Redesigning a nanobody against MsrA

The target is peptide methionine sulfoxide reductase MsrA from *Methanococcus maripaludis*, possibly one domain of it, and the binder is a nanobody.

Target sequence: MTNTETAVFGMGCFWSAEELFRKINGVISTEVGFMGGNIKNPTYGQVCRGRSGHIEVVNIIYNPKILKYDDLLELFWNNHDPTTPNRQGWDVGEQYSSHIFYFTEEQKLLAEKSFEKIQKNSELKIVTAIRKASDFFPAEEYHQKYFMKKNNCILNF

Starting nanobody sequence: DVQLVESGGGLVHPGGSLRLSCAASGRTSDTKAMGWFRQAPGKDREFVAAISLKARITYYADSVQGRFTISRDNDKNSVYLQMNSLKPEDTAVYYCAAADSNKLGNIERYARYWGRGTQVTVSS

Every structure and every outcome below was computed, not measured, so whether any of these designs really binds is unknown.

1. The first variant carried three edits to the starting design: R56→F and I57→R in CDR2, and K103→R in CDR3. Together they were predicted to weaken binding severely, and the starting design remained the working design. In that design, the binder's R56 formed a salt bridge with the target's D71, while its neighbor I57 lay against I24, D71 and L75 of the target. The binder's K103 made only slight contact with the target's N78 and N79. The variant's modelled placement was too uncertain for new contacts to be read. A likely problem is that F56 had no charge to pair with D71, but the three edits were not separated.

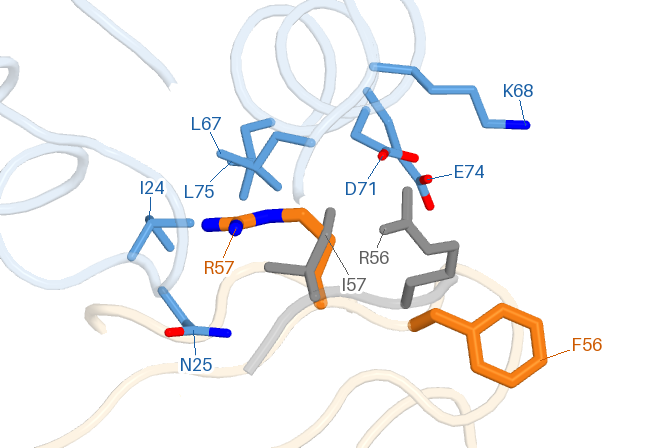
The edits R56→F and I57→R near the target's I24, D71 and L75, with old side chains in gray, new ones in orange and target residues in blue, the variant laid onto the earlier design's pose. Throughout, dashed lines are the polar contacts of just the one model drawn; the discussion ignores those that don't recur across predictions.

2. The next variant changed the same three positions differently: R56→I, I57→W and K103→L. It too was predicted to impair binding by a wide margin, so the working design stood unchanged. The starting contacts were those just described: a charged pairing between the binder's R56 and the target's D71, a nonpolar side chain at I57 beside I24 and L75, and a light touch from K103. No dependable pose emerged for the replacements. Isoleucine at 56 is uncharged and could not have kept the salt bridge, and tryptophan at 57 is much bulkier than isoleucine. Either may have contributed, though the result belongs to the whole set.

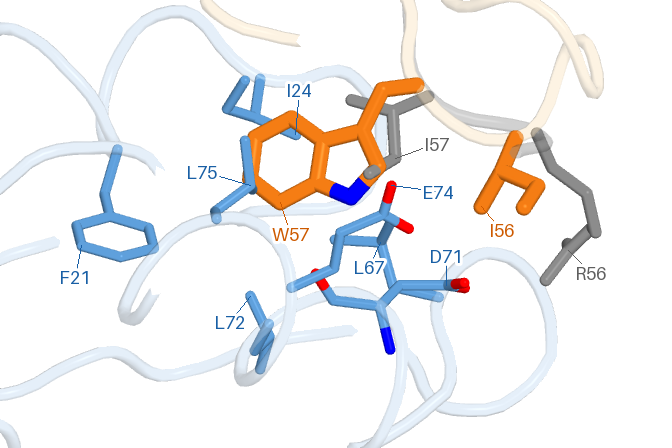
The edits R56→I and I57→W near the target's I24, D71 and L75, with the variant laid onto the earlier design's pose.

3. This variant combined K54→S in CDR2 with N102→L and K103→N in CDR3. The trio was predicted to improve binding, and it became the working design. The binder's N102 had rested against the target's N78; L102 instead lay against E74 and L75, and its backbone hydrogen-bonded to N79. N103 used its side chain to hydrogen-bond to the backbone of N78, where K103 had made little contact. S54 only grazed D71. Nearby, the binder's S101 gained a hydrogen bond to N78, and L104 settled against L20 and L75. There were costs: T58 lost its backbone-to-backbone hydrogen bond with the target's N25, and D62 lost its salt bridge with R22. The gain plausibly came from the fuller CDR3 contact, but no single edit can be credited.

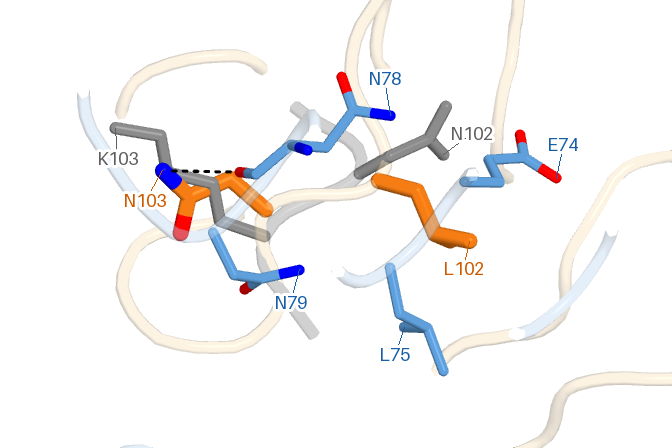
The edits N102→L and K103→N beside the target's E74, L75, N78 and N79.

4. T58→F in CDR2 was tried with L102→N and L104→A in CDR3. The variant was predicted to weaken binding greatly and was set aside. In the working design, the binder's L102 lay against E74 and L75, while L104 covered L20 and L75; the backbones of both hydrogen-bonded to the target's N79. T58 lightly touched K23, I24 and N25. The model gave no trustworthy placement for the new side chains. Asparagine is more polar than leucine, and alanine is much smaller, so a loss of nonpolar contact around L20 and L75 is a reasonable inference. The part played by F58 remains unknown.

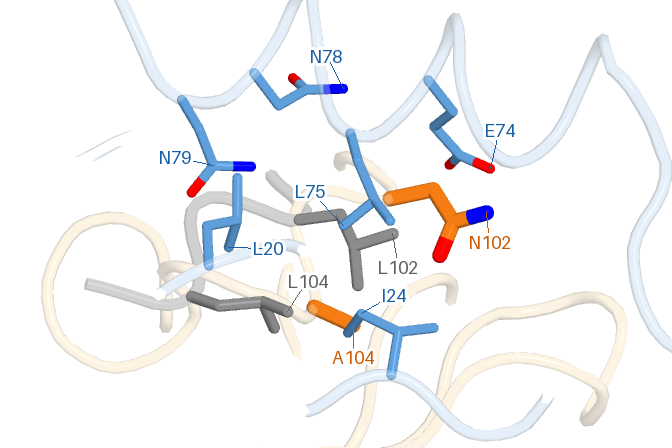
The edits L102→N and L104→A near the target's L20, E74, L75 and N79, with the variant laid onto the earlier design's pose.

5. Three neighboring CDR3 residues were changed together: L102→F, L104→R and G105→M. Binding was predicted to be far weaker, and the working design was kept. Its L102 and L104 supplied nonpolar contact to the target, the first at L75 and the second at both L20 and L75, with backbone hydrogen bonds from each to N79. G105, which has no side chain beyond hydrogen, made only a slight contact with N79. The variant's contacts could not be read with confidence. Placing a charged arginine where leucine had met L20 and L75 probably suited the site poorly, though F102 and M105 may also have mattered.

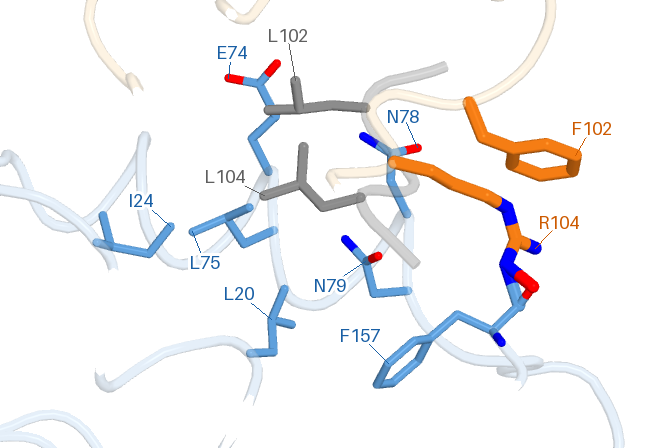
The edits L102→F and L104→R near the target's L20, E74, L75 and N79.

6. The edits here were Y59→N in CDR2, with L102→I and L104→I in CDR3. Their combination was predicted to impair binding heavily, leaving the working design in place. The binder's Y59 had rested against the target's K23. L102 had met E74 and L75, and L104 had met L20 and L75. None of the replacements received a reliable modelled position. N59 is smaller than tyrosine and lacks its aromatic ring, which may have removed useful contact with K23. Isoleucine is as nonpolar as leucine, so polarity does not explain the CDR3 part, and the contacts cannot say how much each edit cost.

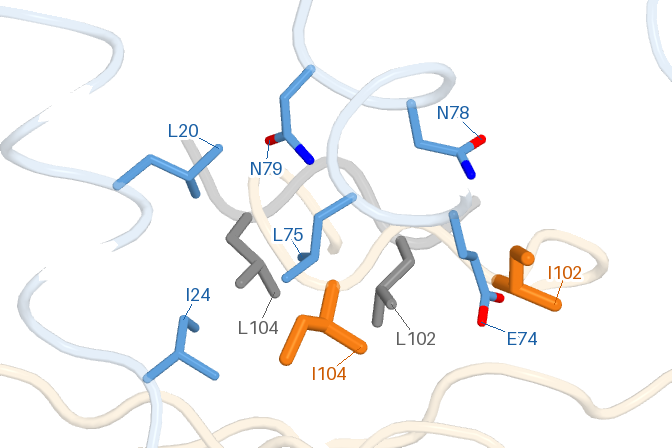
The edits L102→I and L104→I near the target's L20, E74, L75 and N79, with the variant laid onto the earlier design's pose.

7. I57→V in CDR2 was combined with S101→T and N103→S in CDR3. The variant was predicted to weaken binding, plainly but not drastically, and was not carried forward. Most contacts survived: V57 still lay against the target's I24, D71 and L75, and T101 kept the hydrogen bond to N78. S103 also kept its side-chain hydrogen bond to the backbone of N78, but it lost the close contact that N103 had made with that residue. The smaller size of serine probably explains this lost contact. Whether it also explains the weaker prediction is uncertain, because three edits were made together.

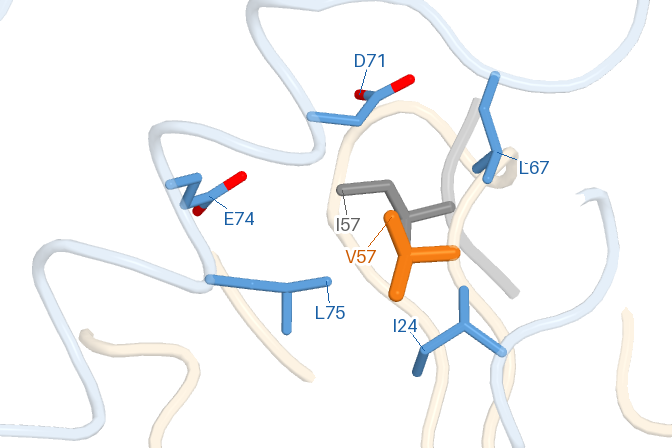
The edit I57→V beside the target's I24, D71 and L75.

8. R56→L and I57→L in CDR2 were joined by N103→I in CDR3. Binding was predicted to suffer badly, and the working design again held its place. There, the binder's R56 formed a salt bridge with D71 and also lay against K68, a target residue of like charge. I57 sat against I24, D71 and L75, and the side chain of N103 hydrogen-bonded to the backbone of N78. The variant had no pose certain enough to show what replaced these contacts. L56 and I103 have nonpolar side chains that could not have preserved those polar links, a likely but unseparated source of the loss.

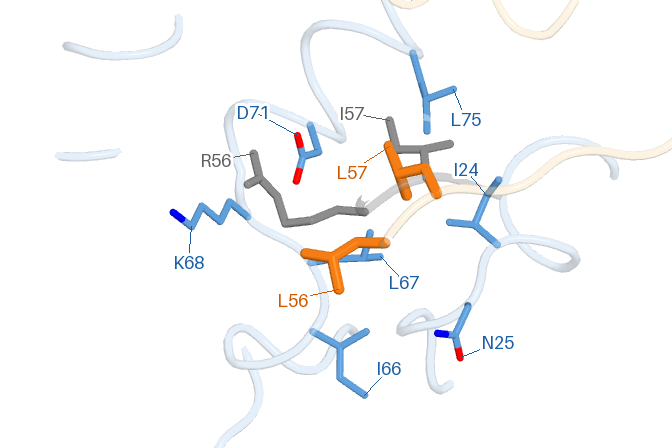
The edits R56→L and I57→L near the target's I24, K68, D71 and L75.

9. A single edit, G105→L in CDR3, was tested next. It was predicted to strengthen binding, and L105 entered the working design. G105 had barely met the target's N79. L105 reached L20, and its backbone formed a hydrogen bond to N79. Elsewhere, the binder's T58 regained its backbone-to-backbone hydrogen bond with N25, and Y59 now touched L20. Some changes ran the other way: S101 lost its hydrogen bond to N78, L102 no longer lay against L75, and D62 came near E19, which carries the same charge. The most direct inference is that leucine supplied a nonpolar side chain to meet L20 where glycine had none.

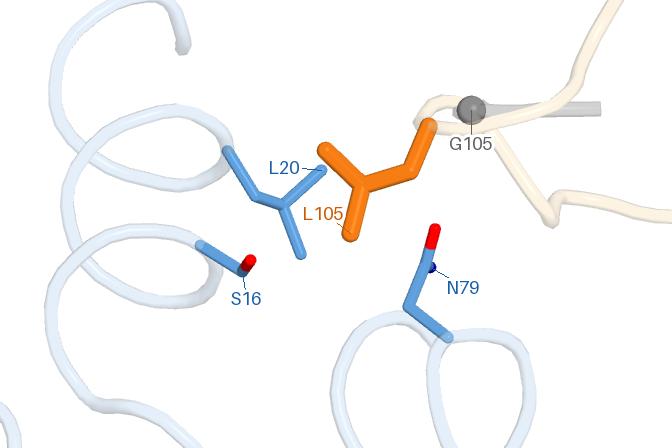
The edit G105→L beside the target's S16, L20 and N79.

10. This variant brought together I57→L in CDR2 and L104→V and L105→N in CDR3. It was predicted to bind far more weakly, so L105 and the rest of the working design were retained. L57 still met the target's D71 and L75 but no longer I24. V104 kept its contact with L20 and its backbone hydrogen bond to N79, yet lost L75. N105 had no steady contact at all, whereas L105 had lain against L20 and hydrogen-bonded to N79 through its backbone. The binder's Y59 also drew away from L20. A broad loss of nonpolar contact probably lay behind the result, without showing which edit did the most harm.

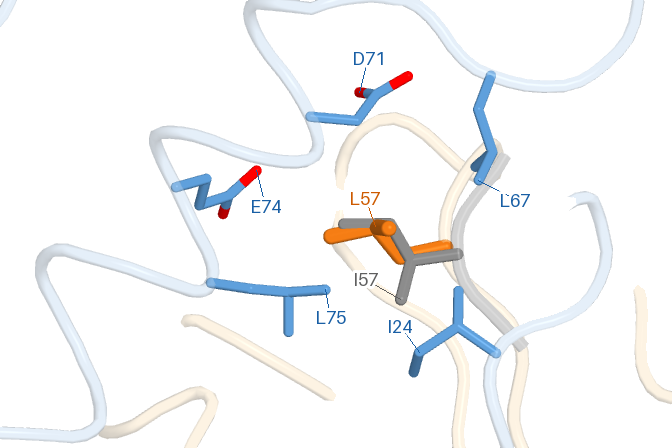
The edit I57→L beside the target's I24, D71 and L75.

11. L53→W and Y59→T in CDR2 were combined with R109→Y in CDR3. Together they were predicted to improve binding, and all three joined the working design. The binder's Y59 had rested against L20, K23 and I24. T59 gave up that broad contact, but its side chain formed a hydrogen bond to the backbone of K23. Neither W53 nor Y109 held a steady contact with the target, and nor had the residues they replaced. The direct contacts therefore do not account clearly for the gain. The hydrogen bond from T59 may have helped, but the benefit belongs to the three edits as a group.

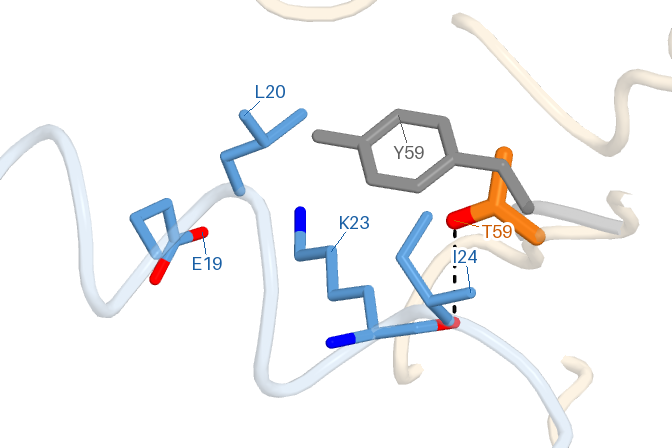
The edit Y59→T beside the target's L20, K23 and I24.

12. The edits I57→V, L102→Q and L105→R were introduced together. The variant was predicted to impair binding strongly, and it was dropped. In the working design, the binder's I57 lay against I24, D71 and L75. L102 now rested on E74 and N78, L105 met L20, and the backbones of both leucines hydrogen-bonded to the target's N79. No secure placement was obtained for the new residues. Arginine at 105 put a charge where a nonpolar leucine had faced L20, a plausible source of trouble. Q102 was also more polar than the leucine it replaced, and the separate effects cannot be told apart.

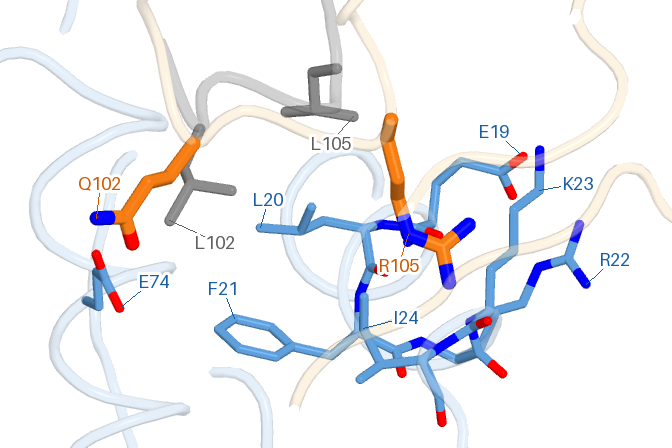
The edits L102→Q and L105→R near the target's L20 and E74, with the variant laid onto the earlier design's pose.

13. R56→L in CDR2 was paired with L102→Y and N103→D in CDR3. Predicted binding fell sharply, and the working design was left as it was. Its R56 held a salt bridge with the target's D71. L102 lay against E74 and N78, while N103 rested against N79 and used its side chain to hydrogen-bond to the backbone of N78. The modelled pose was again too doubtful to give replacement contacts. Leucine at 56 could offer D71 neither a charge nor a hydrogen bond, which may have contributed. The data do not isolate that effect from those of Y102 and D103.

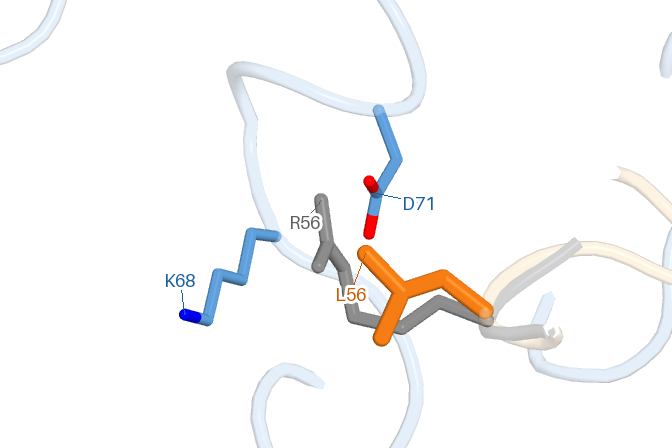
The edit R56→L near the target's K68 and D71, with the variant laid onto the earlier design's pose.

14. L102→I in CDR3 was made alone. It was predicted to weaken binding by a plain margin, so L102 stayed. The listed contacts were the same before and after: the binder's residue 102 lay against the target's E74 and N78, and its backbone hydrogen-bonded to N79. Leucine and isoleucine are also alike in size and polarity. They differ in where the side chain branches, and that difference in shape may have mattered, but the contacts themselves do not explain the result.

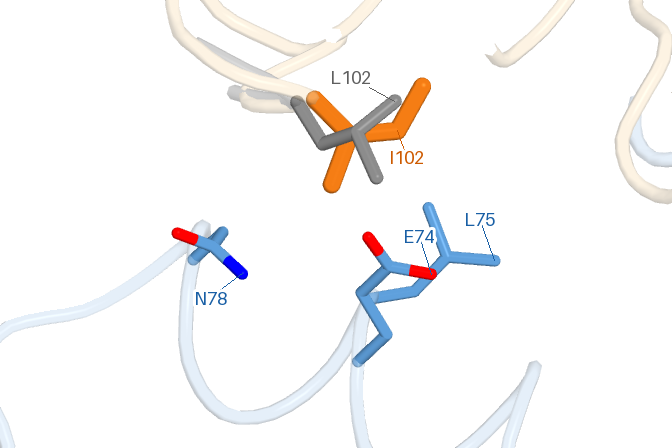
The edit L102→I beside the target's E74, L75 and N78.

15. I57→N in CDR2 was also tested as a single edit. It was predicted to impair binding severely, and I57 was retained. The binder's isoleucine had rested against I24, D71 and L75, two of them nonpolar target residues. N57 had no reliable modelled position, so its own contacts remain unknown. The likely reason for the loss is polarity: asparagine is a poor substitute for a nonpolar side chain facing I24 and L75. Because nothing else was changed, the predicted penalty can be assigned to this edit.

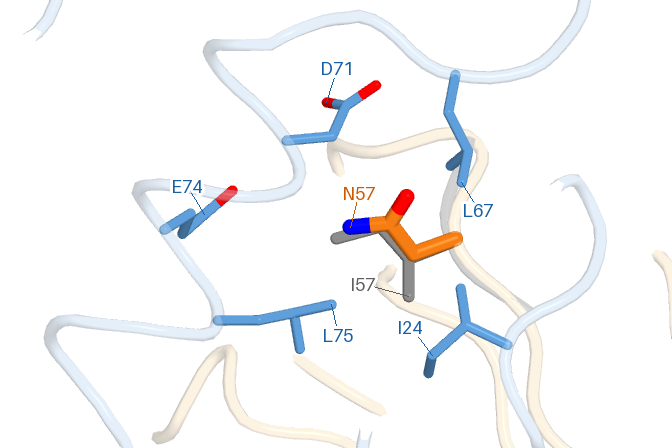
The edit I57→N near the target's I24, D71 and L75, with the variant laid onto the earlier design's pose.

16. R56→T in CDR2 was another lone edit. Predicted binding was essentially unchanged, and with no gain to carry forward, the working design kept R56. The arginine had formed a salt bridge with the target's D71 while lying close to K68, which has the same charge. T56 lost the salt bridge but made a hydrogen bond to D71. That remaining polar link may be why the smaller, uncharged residue was tolerated.

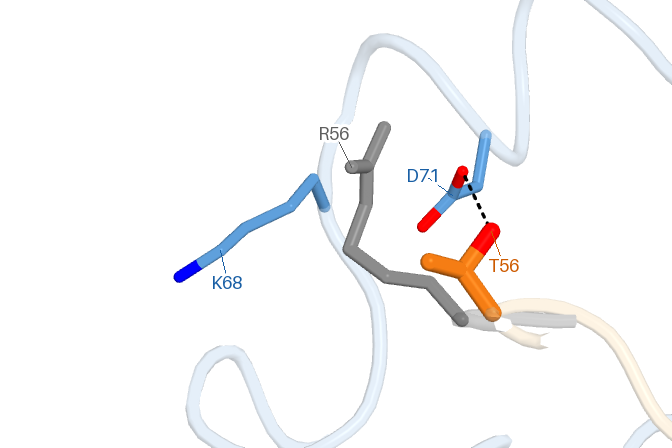
The edit R56→T beside the target's K68 and D71.

17. N103→L in CDR3 was tried by itself. It was predicted to weaken binding greatly, and N103 was kept. L103 still lay against the target's N79, but it lost the side-chain hydrogen bond that N103 had made to the backbone of N78. Around it, the binder's L102 gained contact with L75, while L104 lost contact with L20. Leucine's nonpolar side chain cannot make the missing hydrogen bond, which probably explains much of the predicted loss.

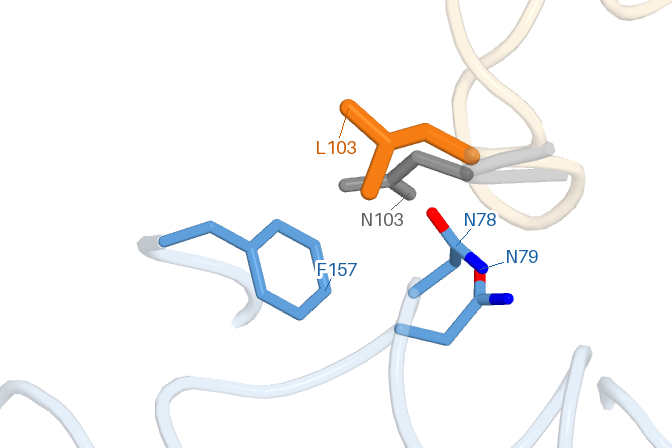
The edit N103→L beside the target's N78 and N79.

The best design overall was the working design formed in the eleventh variant. It differs from the starting nanobody by L53→W, K54→S, Y59→T, N102→L, K103→N, G105→L and R109→Y, and its binding was predicted to be far stronger.

Final nanobody sequence: DVQLVESGGGLVHPGGSLRLSCAASGRTSDTKAMGWFRQAPGKDREFVAAISWSARITTYADSVQGRFTISRDNDKNSVYLQMNSLKPEDTAVYYCAAADSLNLLNIEYYARYWGRGTQVTVSS

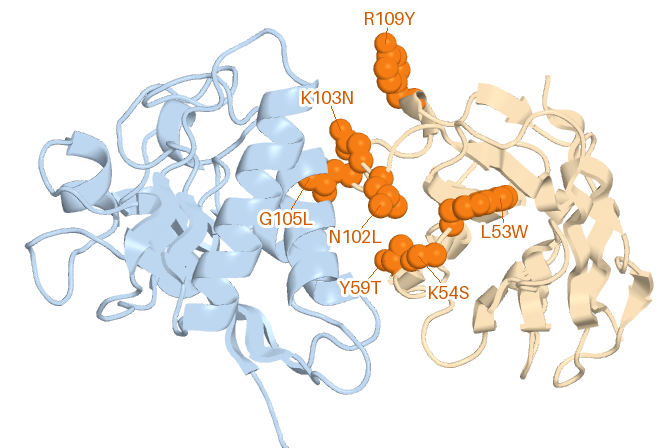
The whole final complex, with the target in pale blue, the binder in pale orange and the side chains that differ from the start shown as orange spheres.

What this target wants from a binder, as far as the predictions show, is a nonpolar CDR3 surface with polar links around it. Leucines at 104 and 105 meet the target's L20, and L104 also reaches L75. Leucine at 105 is supported by a single-edit gain. At 104, alanine, arginine, isoleucine and valine appeared only in losing combinations, so the case for leucine there is less certain. Position 102 also favors leucine, since isoleucine alone was predicted to be worse, although the contacts do not show why.

Position 103 favors asparagine, whose side chain hydrogen-bonds to the backbone of N78. Leucine alone was costly there; serine, isoleucine and aspartate also lost, but only alongside other edits. In CDR2, isoleucine at 57 suits the surface formed by I24, D71 and L75. Asparagine alone was strongly disfavored, and no combination that replaced I57 did better.

Position 56 favors a side chain that can make a polar link to D71. Arginine and threonine were predicted to perform about equally, while phenylalanine, isoleucine and leucine appeared only in heavily losing combinations. Threonine at 59 can hydrogen-bond to the backbone of K23, but its benefit was never separated from those of W53 and Y109. The final model also keeps a backbone link from T58 to N25 and a salt bridge from D62 to R22; D62 was never edited, so its importance is untested.

The predictions therefore favor keeping I57, L102 and N103, filling position 105 with leucine, and preserving a polar partner for D71. They advise against polar or charged replacements where the binder faces I24, L20 and L75, and against giving up the hydrogen bond at N78 for nonpolar contact alone.